# Single and paired changes in a minibinder against a bacterial microcompartment domain

The target was a bacterial microcompartment domain-containing protein from the Terrabacteria group. The site covered a face of its β-sheet, together with an adjoining helix and nearby loops. The starting binder was a three-helix minibinder of 68 residues.

Target sequence: MSDTNDKIRIVQETVAGKEITFAHVIGGPAPIIYQKLGLNPAIDYGAAAIGIMNMTPPESAVIAADIAVKSGDVYLGFADRFTGTVIITGELADVTSALTEIVNYFRDELGYVVCRITKR

Starting binder: SIEEEFEKIAEEIEHFNAEELHKYNEKAINFLKDNIGELDEEEEELIVFAIIYITKRIKELQEEEENQ

In silico complex, binder last:
Amino acid sequence: MSDTNDKIRIVQETVAGKEITFAHVIGGPAPIIYQKLGLNPAIDYGAAAIGIMNMTPPESAVIAADIAVKSGDVYLGFADRFTGTVIITGELADVTSALTEIVNYFRDELGYVVCRITKR
Amino acid sequence: SIEEEFEKIAEEIEHFNAEELHKYNEKAINFLKDNIGELDEEEEELIVFAIIYITKRIKELQEEEENQ
């Protein structure tokens, strides 16, 4: 009984299945991307940035979305628990800060393998 | 133009089912991850557009199935 539970815990702790696979910021995307995707209804796209992040297991996107909403003045475009994709928009600094908070939480509190936030 | 390339992607996947969309999206995500420091601005935006658009399409198809 206890040996089985210990083996299950050990497998959970050593399985490399908890990861942020990428985190990226586009600082000045082409306006058509917003129009095609309906990402941000508050429409002055001159200052808008897009943050995109992918993670595994894919349901982790729910946690990431919660952090993003609570972290600042970003619009959550969507979070998809089946693909593990999170999209946020907002001012460049706000988007960057939200992604940083997600990365830090996943690394420090959840023990995920994380990546650098890349920017364009 | 970038707008024309966006339209081509949308048209290409218009008739994909959910499984085809998932596979295409996985390829796009892996391509972005593997090449993120090597892509020019237009290539990057195209891939990001594809990922976002495909994800929205998958959710639309799932909602249609649930509402049947």

All structures and binding effects here were computed, and none was measured. Each design was built on and compared with the best one so far, called the reference. Changes are numbered along the binder.

## Design 1: N25M+E45D

Annotation for N25M+E45D: predicted to be affinity-enhancing. On the binder's second helix, Asn25 had only grazed target Thr83, whereas methionine also reached lightly toward Phe78 and Thr85. On the third helix, Glu45 had brushed the target around Pro29. The shorter aspartate hydrogen-bonded to the backbone of target Ala30, packed on Ala30 and Ile33, and formed a salt bridge with Arg120. Better placement of the carboxylate may have helped, though the changes were not separated. Both were carried forward.

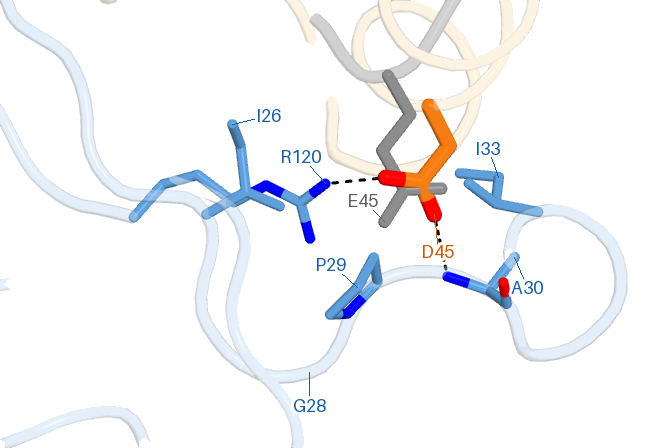
E45D near target Ala30, Ile33 and Arg120, with the old side chain gray, the new one orange and target residues blue. The close-ups each come from a single predicted structure, whose polar contacts are dashed; only those that persist from model to model count as bonds in the text.

## Design 2: E7L+E26Q

The E7L+E26Q change was predicted to help binding. Leucine on the first helix gave up Glu7's salt bridge with target Lys36 and found no lasting partner. On the second helix, Glu26 had made no stable contact, while glutamine lightly touched target Asn54 and Thr83. A neutral amide may suit that uncharged polar patch, but these contacts hardly explained the gain. This design became the reference.

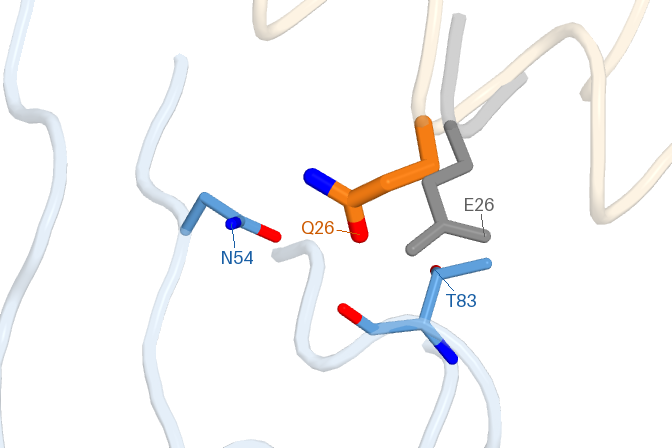
E26Q beside target Asn54 and Thr83.

## Design 3: K33Y

According to the prediction, K33Y made the binder much worse at holding the target. Lys33, on the second helix, had hydrogen-bonded to the backbone of target Thr21 and lain against Phe22. Tyrosine bonded to target Glu19 instead and rested on Thr21. The binder shifted, and its Met25, Ile29 and Ile36 each lost packing on the sheet. The rigid ring probably could not fit where the flexible lysine had, and Lys33 was retained.

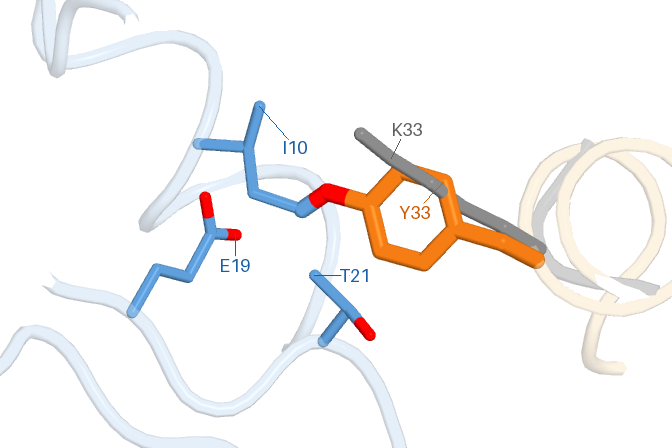
K33Y near target Ile10, Glu19 and Thr21, with the old binder laid onto the new pose.

## Design 4: I52L

The I52L mutant was expected to bind about as avidly as the reference. On the third helix, isoleucine had packed against target Leu37 and Ile87. Leucine kept both and added Leu39, while binder Val48 lost target Ile33. This hydrophobic patch seemed to accept either isomer, and the reference stood.

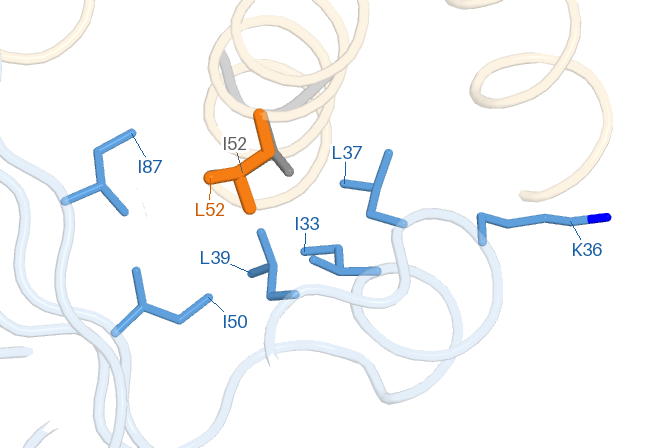
I52L among target residues including Leu37, Leu39 and Ile87.

## Design 5: M25Y+V48F

The M25Y+V48F variant was predicted to bind far less tightly than the reference. Tyrosine gained hydrogen bonds to target Asn54 and Thr85 but gave up methionine's packing on Phe78. Val48, on the third helix, had nestled among target Ile26, Ile33 and Ile52. Phenylalanine left Ile33 and extended toward Phe22 and His24. Binder His22 also lost its hold on target Asp80 and Thr83. Either ring, or both, may have been too bulky, and neither was kept.

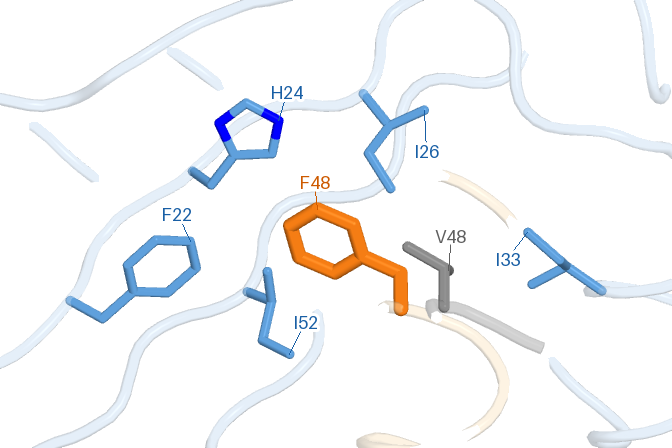
V48F among target Phe22, His24, Ile26, Ile33 and Ile52.

## Design 6: I29V+I51V

Annotation for I29V+I51V: predicted to be affinity-reducing. Ile29, on the second helix, had covered target Phe22, Asn54 and Thr85, but valine reached only Asn54. On the third helix, shortening residue 51 removed a faint touch on target Ile52. Thinner packing at position 29 was a plausible cause, although it was not tested alone. Both isoleucines stayed.

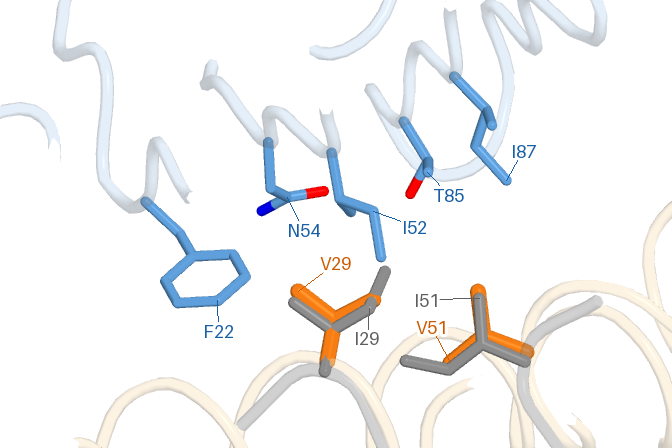
I29V+I51V facing target Phe22, Ile52, Asn54, Thr85 and Ile87.

## Design 7: H22R

The H22R change helped binding in the prediction. His22, on the second helix, had hydrogen-bonded to target Asp80 and packed on Phe82 and Thr83. Arginine preserved that packing and formed a salt bridge with Asp80. Nearby, binder Met25 and Gln26 settled onto target Thr85 and Thr83, respectively. A long, positive side chain appeared well matched to an acid beside an aromatic ring. Arg22 joined the reference.

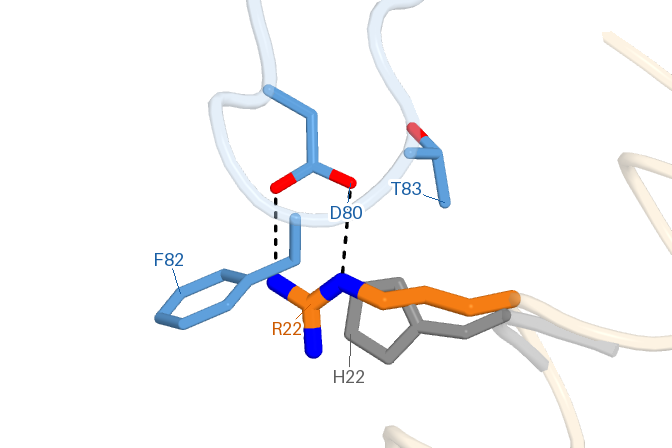
H22R beside target Asp80, Phe82 and Thr83.

## Design 8: F6L+I36E

According to the prediction, F6L+I36E left the binder worse at holding the target. Neither residue at position 6, on the first helix, held a consistent contact. Ile36, in the loop after the second helix, had packed on target Phe22, His24 and Thr118. Glutamate kept Thr118 and formed a salt bridge with Arg116, which apparently did not repay the loss of packing on the rings. The pair was dropped.

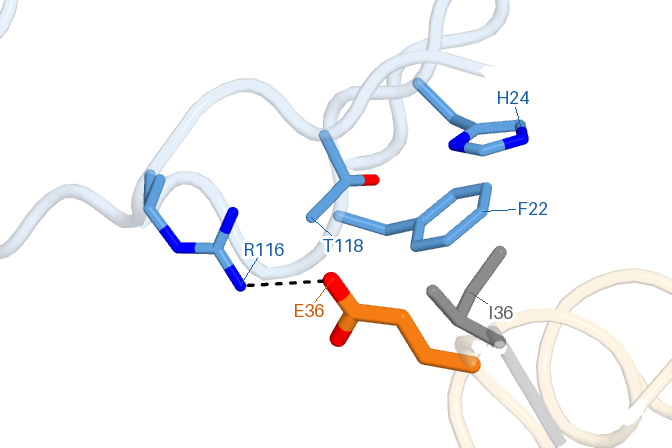
I36E near target Phe22, His24, Arg116 and Thr118.

## Design 9: E44L

The E44L mutant was expected to bind far less avidly than the reference. Glu44, on the third helix, had made a hydrogen bond to target His24 and a salt bridge with Arg120. Leucine still lay against Arg120 but could supply neither interaction, and binder Gln26 and Ile29 lost contacts too. This spot evidently called for a polar partner, so Glu44 remained.

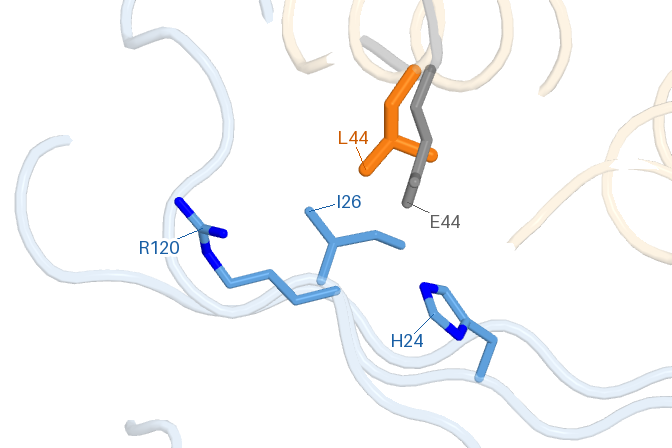
E44L near target His24, Ile26 and Arg120.

## Design 10: R22H+E44Y

The modelled complex with the R22H+E44Y variant was less tight than the reference complex. Histidine at 22 touched only target Thr83, giving up Asp80 and Phe82. Tyrosine at 44 lost the salt bridge but kept a hydrogen bond to target His24 and packed on Ile26 and Arg120. That bond might explain why the decline was smaller than with leucine. Because histidine had already ranked below arginine, tyrosine's own cost was unclear. Neither change was adopted.

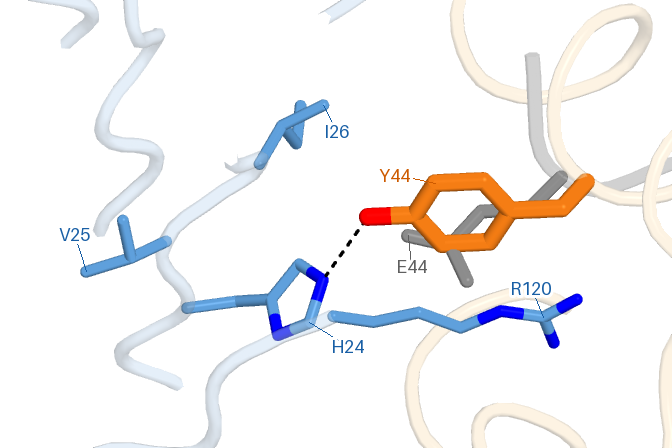
E44Y near target His24, Val25, Ile26 and Arg120.

## Design 11: R22G+K33R

Annotation for R22G+K33R: predicted to be strongly affinity-reducing. Glycine removed the salt bridge with target Asp80 and nearly all the surrounding packing, and glycine also tends to destabilize helices. Arginine at 33 stayed on target Phe22 but, like tyrosine earlier, lacked the bond to the Thr21 backbone. Either loss could have contributed, and the reference was unchanged.

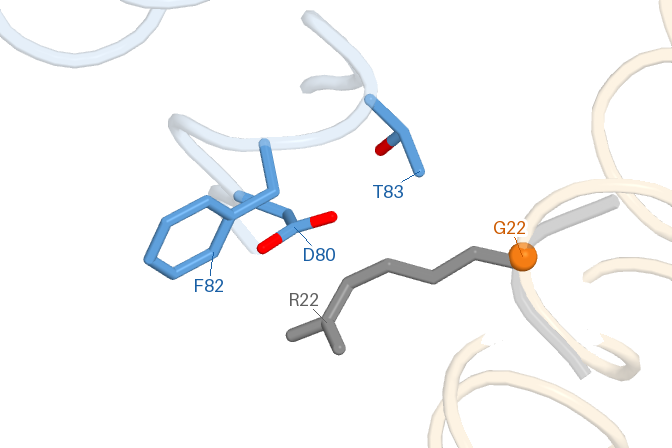
R22G beside target Asp80, Phe82 and Thr83.

## Design 12: I36E

On its own, the I36E change was predicted to hurt binding severely. Glutamate again abandoned target Phe22 and His24 and kept Thr118, this time without bridging to Arg116. Binder Gln26 and Ile29 also let go of target Asn54. The result supported a need for hydrophobic cover at position 36, and isoleucine was retained.

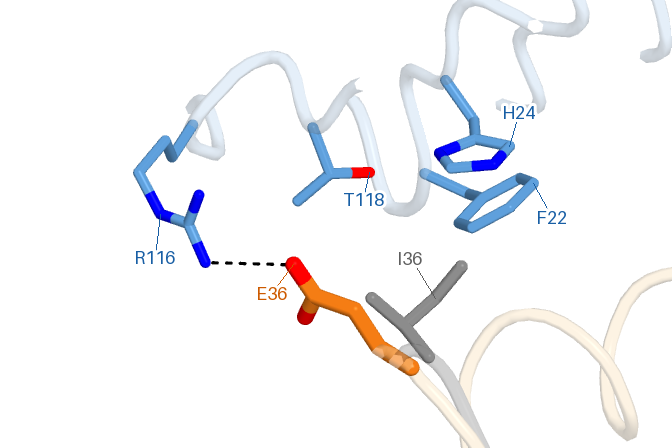
I36E as a single change, near target Phe22, His24, Arg116 and Thr118.

## Design 13: F6L+T55A

According to the prediction, F6L+T55A made the binder no better or worse at holding the target. Leu6 just grazed target Ile32, where phenylalanine had lacked a stable contact. On the third helix, alanine at 55 packed on target Phe78 as threonine had. With little altered at either position, the reference stood.

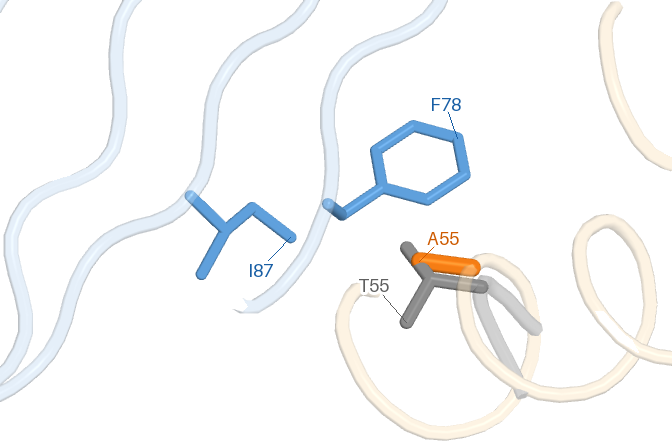
T55A, from the paired change, near target Phe78 and Ile87.

## Design 14: T55A

The T55A mutant was expected to bind much as the reference did. Alanine again rested on target Phe78, suggesting that threonine's hydroxyl added little. Binder Phe49 lost target Ile32 and Lys36 without an evident net cost. Together with the preceding design, this implied that F6L was also roughly neutral. Thr55 stayed.

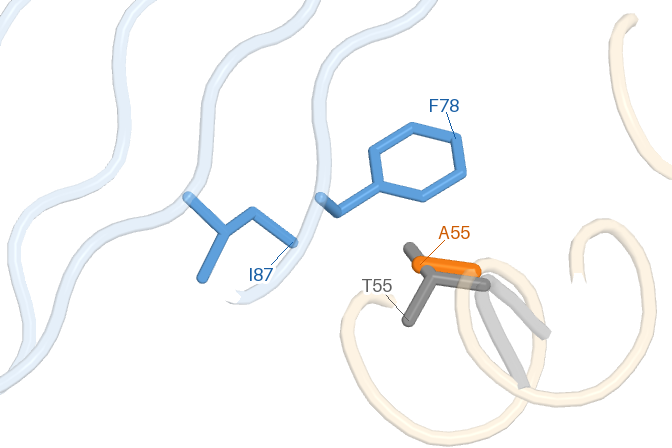
T55A as a single change, near target Phe78 and Ile87.

## Design 15: M25Y+E41K

The M25Y+E41K variant was computed to bind far less tightly than the reference. Tyrosine hydrogen-bonded to target Thr85 but again forfeited Phe78. Glu41, on the third helix, had skimmed target Arg120. Lysine bonded to the backbone of target Gly28 but brought a positive charge close to that arginine. Repulsion and poorer packing were both plausible causes, and both changes were discarded.

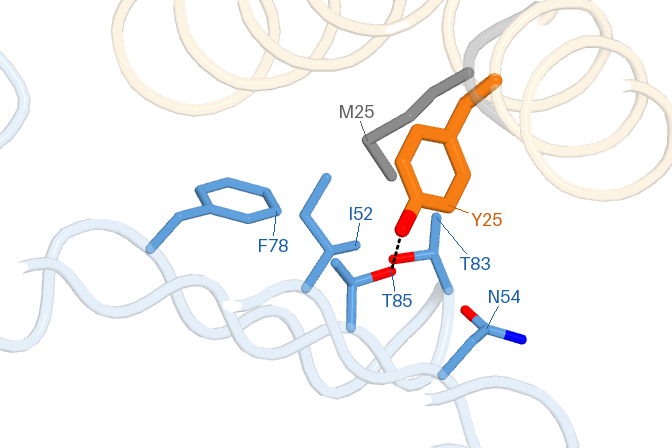
M25Y among target Ile52, Asn54, Phe78, Thr83 and Thr85.

## Design 16: Q26S+T55I

Annotation for Q26S+T55I: predicted to be strongly affinity-reducing. In the reference, Gln26 hydrogen-bonded to target Asn54 and Thr85. Serine, presumably too short, made neither bond. Isoleucine at 55 added packing on target Ile87, but binder Ile58 and Lys59 came off Phe78, and Lys56 lost its bond to the Leu37 backbone. The larger side chain may have propped the helix away, though its share of the loss was unresolved. Neither change was kept.

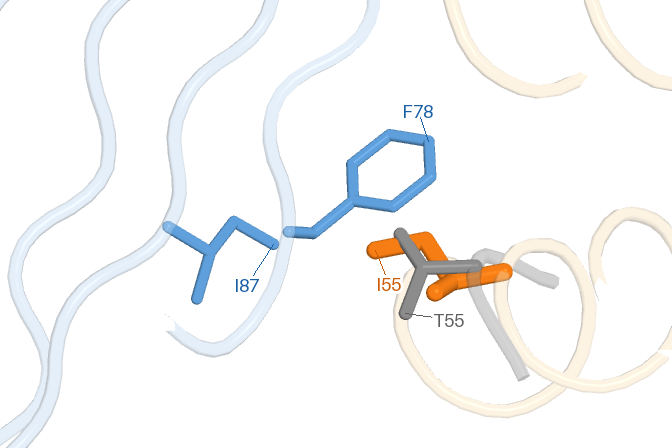
T55I near target Phe78 and Ile87.

## The final design

Design 7 was the best overall, carrying E7L+H22R+N25M+E26Q+E45D. It was predicted to bind far better than the starting binder, with a confidently modelled interface.

Final binder: SIEEEFLKIAEEIEHFNAEELRKYMQKAINFLKDNIGELDEEEEDLIVFAIIYITKRIKELQEEEENQ

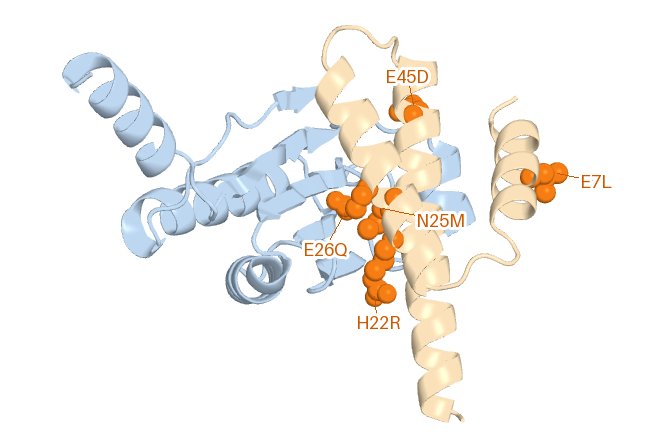
The final complex, with the target pale blue, the binder pale orange and side chains that differ from the start as orange spheres.

## What this target wants

The predictions favored a hydrophobic center bordered by well-placed polar groups. Binder Ile29 and Ile36 covered target Phe22, while Val48, Phe49 and Ile52 packed around the target's helix and neighboring sheet. Position 52 accepted leucine equally well, and position 55 accepted alanine against target Phe78.

Around that center, single changes supported arginine at 22 for target Asp80, lysine at 33 for the Thr21 backbone, and glutamate at 44 for His24 and Arg120. Paired changes pointed less directly to methionine at 25 against target Phe78, glutamine at 26 for Asn54 and Thr85, and aspartate at 45 for Ala30 and Arg120.

The predictions argued most clearly against tyrosine at 33, glutamate at 36 and leucine at 44. They also cautioned, from paired changes only, against aromatic rings at 25 or 48, smaller residues at 22, 26 or 29, isoleucine at 55, and lysine at 41 beside target Arg120. A new hydrogen bond or salt bridge was generally a poor trade when existing packing was lost with it.